Reading a minibinder's interface with a tetratricopeptide repeat protein

The binder covers a mostly helical surface of a tetratricopeptide repeat protein from Hortaea werneckii, where aromatic and aliphatic side chains lie among charged ones. It has 87 residues and reaches this surface mainly through helix 3, helix 4 and its C-terminal tail.

Target sequence: MPSFLNPHPFRTSTTPKKSPPQQPPKLSSAHIDLWEHAALLYHHFEWHSAIETFQHLFHTLPTSSAEARTRCLLNAGIIQARLGDYALAAQTLEDAARTDAD

Starting binder: MSKSDKEFEEVKKKAKKLAKKLMKGDPDELEKLLDKIAKYIKKQNSKDKAVVLIVLMKFVESKGDDFAKYFIAFLDKLAKESFDPDF

The predicted pose of the binder on its target:
Amino acid sequence: MPSFLNPHPFRTSTTPKKSPPQQPPKLSSAHIDLWEHAALLYHHFEWHSAIETFQHLFHTLPTSSAEARTRCLLNAGIIQARLGDYALAAQTLEDAARTDAD
Amino acid sequence: MSKSDKEFEEVKKKAKKLAKKLMKGDPDELEKLLDKIAKYIKKQNSKDKAVVLIVLMKFVESKGDDFAKYFIAFLDKLAKESFDPDF
Repeated sequence: MPSFLNPHPFRTSTTPKKSPPQQPPKLSSAHIDLWEHAALLYHHFEWHSAIETFQHLFHTLPTSSAEARTRCLLNAGIIQARLGDYALAAQTLEDAARTDAD
Repeated sequence: MSKSDKEFEEVKKKAKKLAKKLMKGDPDELEKLLDKIAKYIKKQNSKDKAVVLIVLMKFVESKGDDFAKYFIAFLDKLAKESFDPDF
């Protein structure tokens, strides 16, 4: 029996979830809690703290979570624009446009 | 020109067209136009959403208070959709 010939055919994680342009990689519960905390801060008008929380999330999320990391910067940029800080928002959104591993 | 570069330029071109409509549109149509822009942004990945917003902000410089309140409401809608915990 050729069972000792164990070819590694490939790493096709062929789950259907990878086909759609829908992302996101699953976040840890700690990251989800922090995400929800940032959203709560925004709704309570603690906008600078919300920005900082999304920026912290960007730095602590694994690089394999590229869409979530991009969305953290997108969210921070949206809040900065909401504050009227358009120059700062533009910089943050430029960073978001470059978060993928190119 | 690569395919992704072509798609990026297409997103920028579309965003500029939408921004020009914003600046020239009737105030009564402004909310409807912003809803159309929000639907367009929703279709894009997060990277291209950022590109569209950068382009829109270039056209949204100092405007009257009426425009600012509609743009603020638009940003709040984007934030709500982007903050959705559907991870």

Every structure and outcome here comes from computer prediction, and none from a laboratory measurement. Each round mutates the parent, the best design so far, and is compared with it. Residues belong to the binder unless marked as the target's.

1. What follows from L78->Y, S82->F and F83->V in helix 4, with D86->V in the tail? Predicted binding is reduced. Valine 83 keeps target Y42, F54 and N75 but loses W35, A39 and I79. The hydrogen bonds from S82 to target R71 and N75 disappear, as does the salt bridge from D86 to that arginine. New contacts with target I78 and W35 apparently cannot compensate, though no single mutation can be blamed.

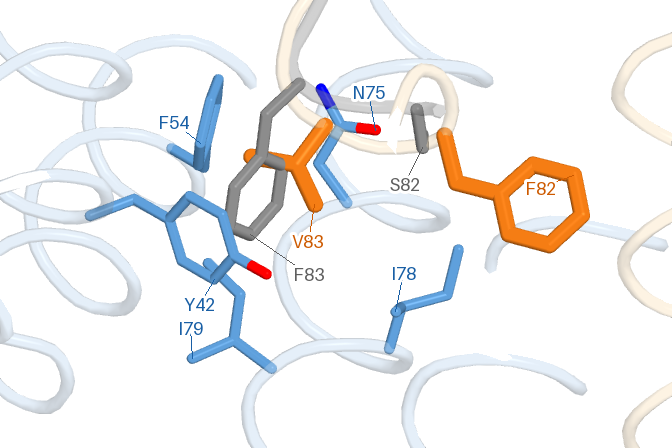
F83->V and S82->F near target Y42, F54, N75, I78 and I79, with the old binder laid onto the new pose (old side chains gray, new orange, target blue). Dashes in these pictures mark polar contacts in a single prediction; the text goes by what most predictions agree on, which may be fewer bonds.

2. How does A50->D in helix 3 fare? It is predicted to diminish binding sharply. Aspartate still touches target L93, as alanine did, but L53 loses target I78 and M57 loses target A90. A carboxylate pressed against a hydrophobic surface probably gives up water without finding a partner.

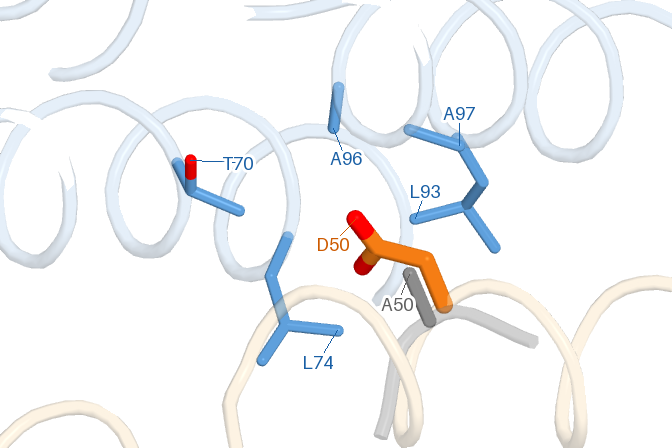
A50->D beside target L74, L93 and A97.

3. What does P85->V do in the tail? The variant is predicted to bind more tightly and becomes the parent. Proline had no lasting target contact, whereas valine rests against target W35, plausibly covering some of its nonpolar ring. A50 also gains target A97. The gain comes even though D76 loses its salt bridge to target R82.

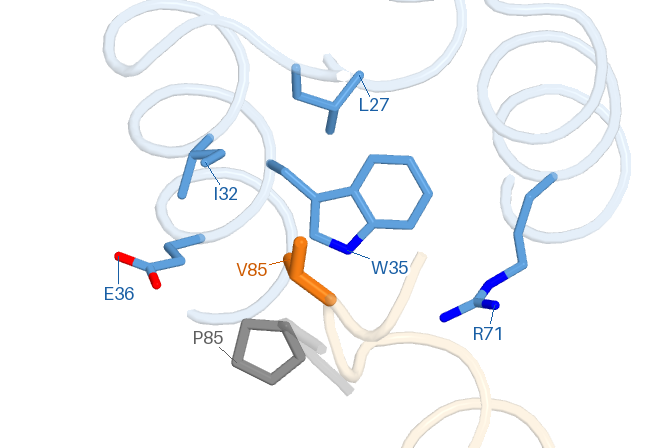
P85->V near target L27, W35 and R71.

4. What about F8->L in helix 1, K49->Q in helix 3, F83->Y in helix 4 and D84->A in the tail? Together they are predicted to diminish binding. Residue 8 hardly reached the target before, and residues 49 and 83 keep their partners. However, residue 84 loses its backbone hydrogen bond to target R71, and D86 loses its salt bridge there. S82 gains a bond to that arginine, but the tail may be less well held.

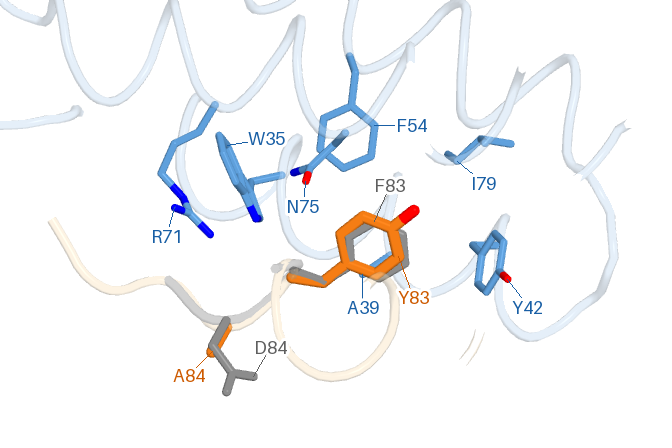
F83->Y and D84->A near target W35, Y42, F54 and R71.

5. And F83->Y alone? This variant is predicted to bind more weakly. Tyrosine keeps the backbone hydrogen bond to target W35 and most of the packing, but here loses target I79. The added hydroxyl probably fits poorly in this largely nonpolar pocket, and may also have contributed in round 4.

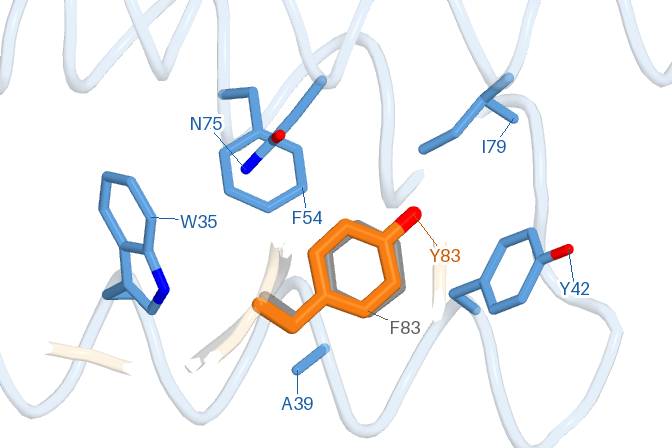
F83->Y among target W35, A39, Y42, F54, N75 and I79.

6. What happens with L53->P in helix 3? Predicted binding is reduced. Leucine spans target I78 and L93, while proline reaches only L93. M57 also loses target L93, and D76 loses its hydrogen bond to target Y42. Proline lacks a backbone NH and may distort the helix here, as well as filling less space.

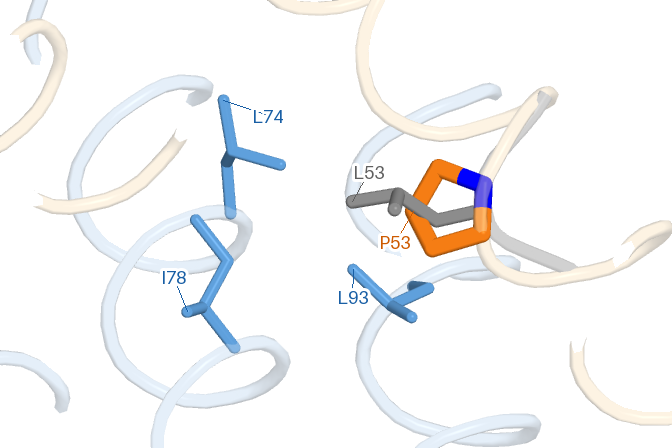
L53->P beside target L74, I78 and L93.

7. Does L78->A in helix 4 matter? It is predicted to diminish binding. The contacts do not explain this, since leucine has no stable target partner and alanine only grazes target I78. Leucine may instead support the binder's own fold.

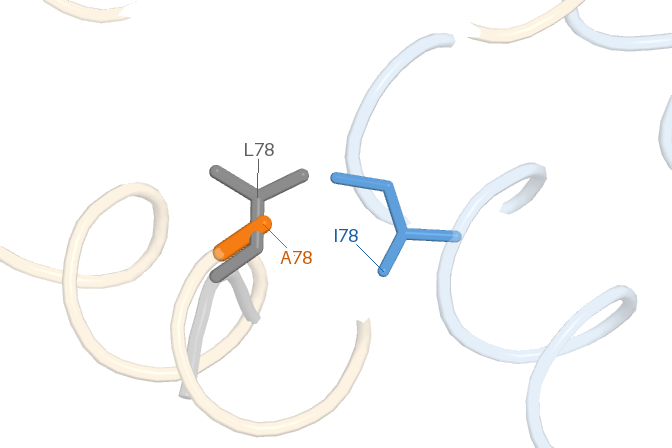
L78->A near target I78.

8. How do A50->I and I54->R in helix 3 combine with D76->L and A79->L in helix 4? The variant is predicted to bind far more weakly, and its placement is too uncertain to read contacts from. In the parent, A50 and I54 lie against target L93, while D76 hydrogen-bonds to target Y42 and A79 sits against it. Crowding, a misplaced charge or the removed hydrogen-bonding group could each contribute.

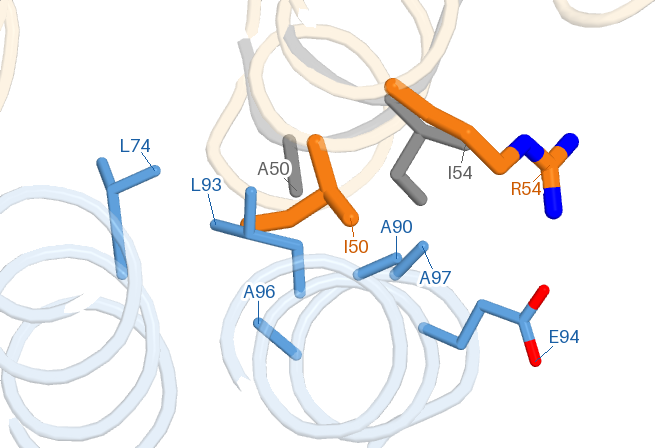
A50->I and I54->R laid onto the parent's pose, near target L93, E94 and A97.

9. What comes of S46->A and E61->L in helix 3, F83->E in helix 4 and F87->K in the tail? Predicted binding is greatly reduced, and the binder shifts position. Glutamate 83 leaves the pocket for target M1 and S3. Lysine 87 keeps none of phenylalanine's contacts with target L27, W35, A68 and R71, and alanine 46 loses the hydrogen bond to target E67. Charging two hydrophobic anchors is a likely cause, though neither change is isolated.

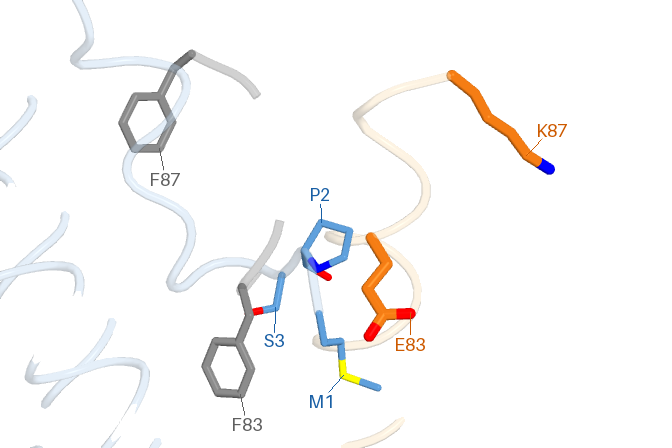
F83->E and F87->K with target M1, P2 and S3, the old binder laid onto the new pose.

10. What is the effect of M57->T in helix 3, I72->W and F83->L in helix 4, and F87->M in the tail? Predicted binding is essentially unchanged, so the parent stays. Threonine only brushes the area around target L93, methionine 87 keeps just target R71, and leucine 83 holds the pocket except for target I79. Tryptophan adds hydrogen bonds to target R82 and Y86, and salt bridges form from K58 to target E94 and D76 to target R82. Gains and losses may cancel.

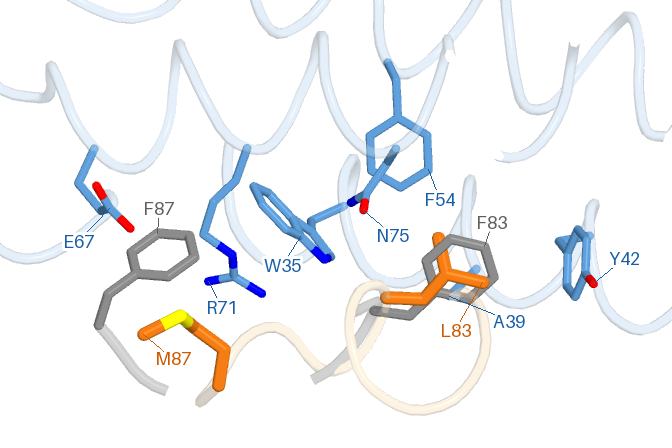
F83->L and F87->M near target W35, Y42, F54 and R71.

11. How does A79->Y in helix 4 turn out? It is predicted to diminish binding greatly. Alanine simply sits against target Y42, while tyrosine also hydrogen-bonds to it and touches target R82. Yet F83 loses target A39, suggesting that the large ring disturbs the neighbouring pocket.

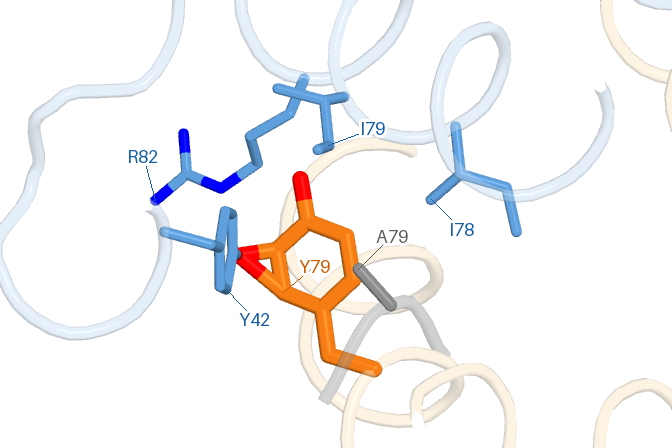
A79->Y near target Y42, I79 and R82, the old binder laid onto the new pose.

12. What does L75->P do in helix 4? Predicted binding stays about level, and the parent is kept. Proline retains leucine's contact with target A81 and adds target I78 and R82, while I72 loses that arginine and other contacts rearrange. Any strain from this proline seems to be small or offset.

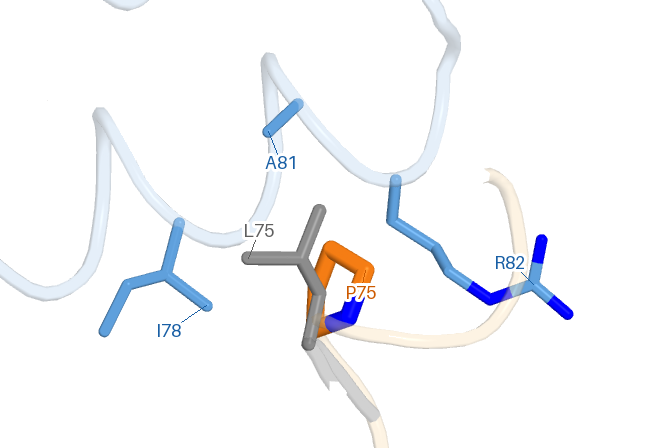
L75->P beside target I78, A81 and R82.

13. And L75->V at the same position? The variant is predicted to bind more weakly. Valine touches target I78 and R82, as proline did, but misses target A81, which both leucine and proline reach. A50 also loses target A97. These losses may matter more than the returning salt bridge from D76 to target R82.

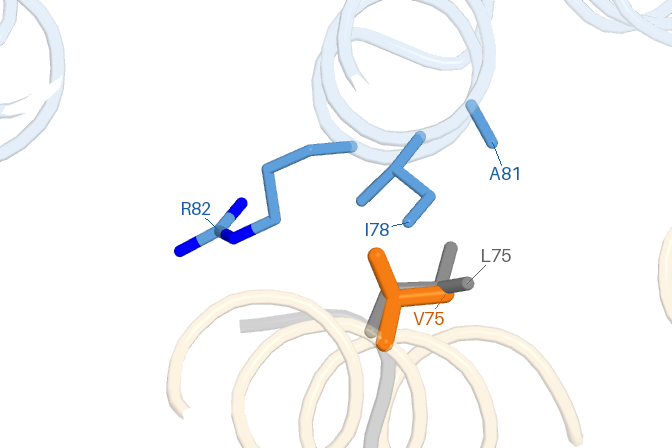
L75->V beside target I78, A81 and R82.

14. What follows from S46->H and A50->E in helix 3, with S82->G and F83->Y in helix 4? Predicted binding is greatly reduced, and no reliable placement emerges. The mutations replace serines that hydrogen-bond to target E67 and N75, put an acid at position 50 as in round 2, and repeat the tyrosine of round 5. Their individual shares are unknown.

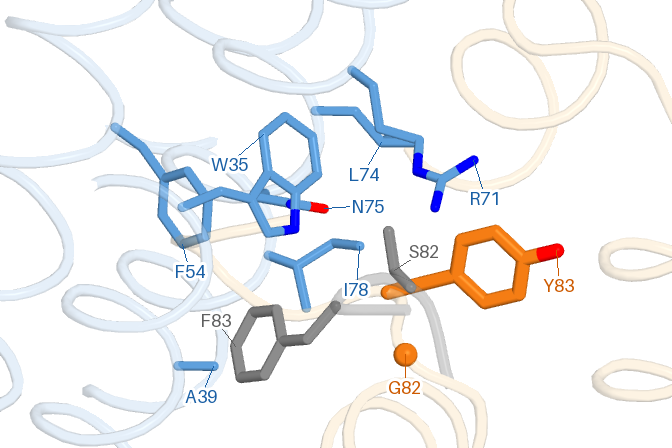
F83->Y and S82->G laid onto the parent's pose, near target W35, F54, R71 and N75.

15. How does F87->Y at the tail's tip fare? It is predicted to diminish binding. Phenylalanine nestles among target L27, W35, A68 and R71, but tyrosine finds no lasting partner, and D86 loses its salt bridge to target R71. The hydroxyl may keep the ring out of this site, loosening the tail.

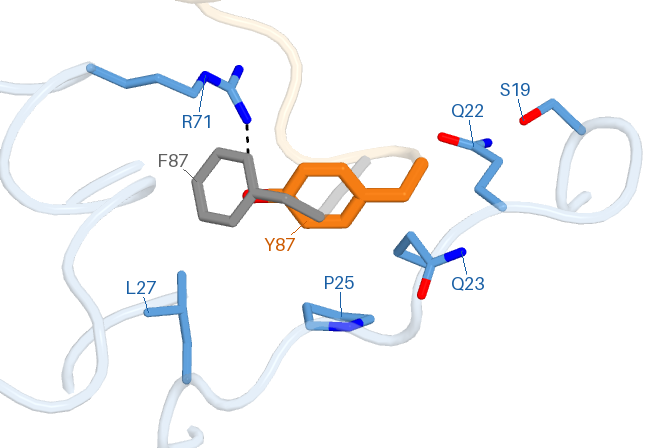
F87->Y near target P25, L27 and R71, the old binder laid onto the new pose.

16. What about S4->K in helix 1, E61->A in helix 3, F83->M in helix 4 and D84->K in the tail? Predicted binding is improved, and this variant becomes the parent. Flexible, nonpolar methionine keeps all of phenylalanine's pocket contacts, and lysine 84 keeps the backbone hydrogen bond to target R71. Residue 4 stays clear of the target, alanine 61 loosens its contact with target Y86, and M57 gains target A81. Better fit or the more positive charge could help, but the credit belongs to the set.

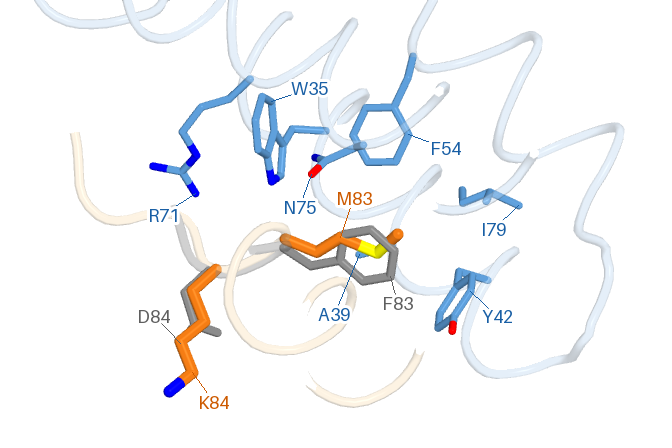
F83->M and D84->K near target W35, Y42, F54, R71 and I79.

17. What does V51->I do in helix 3? Predicted binding is about the same, so it is not carried forward. Isoleucine's extra carbon turns a glancing touch on target A97 into firmer packing, but M57 loses target A81, perhaps an even exchange.

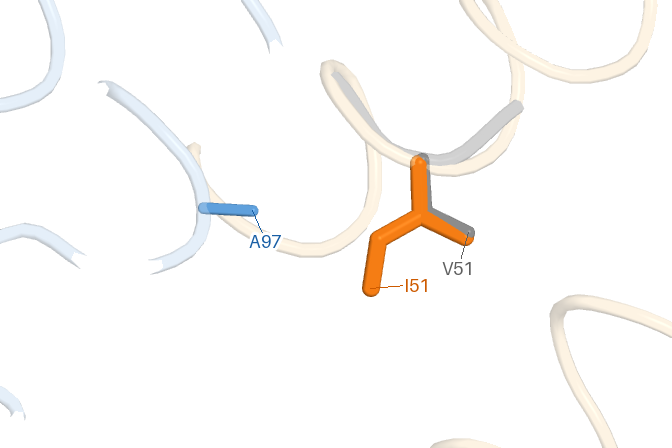
V51->I beside target A97.

The best design is that of round 16, carrying S4->K, E61->A, F83->M, D84->K and P85->V. It is predicted to bind far more tightly than the start, with a confidently modelled interface.

Final binder: MSKKDKEFEEVKKKAKKLAKKLMKGDPDELEKLLDKIAKYIKKQNSKDKAVVLIVLMKFVASKGDDFAKYFIAFLDKLAKESMKVDF

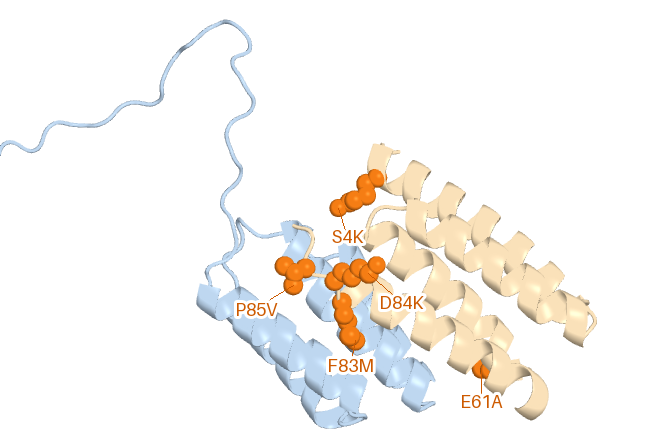
The final complex, target pale blue and binder pale orange, with side chains that differ from the start as orange spheres.

The predictions favor a nonpolar side chain at binder position 83, in the pocket around target A39, Y42, F54 and I79. Methionine and phenylalanine suit it, and leucine appears tolerable. In the tail, they favor V85 against target W35 and F87 beside target L27, with S82, the backbone of residue 84 and D86 bonding to target R71. Along the helices, they favor hydrophobic L53, I54, M57 and L75 over the patch around target I78, A81 and L93, leucine at 78, and small alanines at 50 and 79. They disfavor an acid at 50, a bulky ring at 79, tyrosine at 83 or 87, proline at 53 and valine at 75. An added hydrogen bond or salt bridge is not enough to improve predicted binding when nearby packing suffers.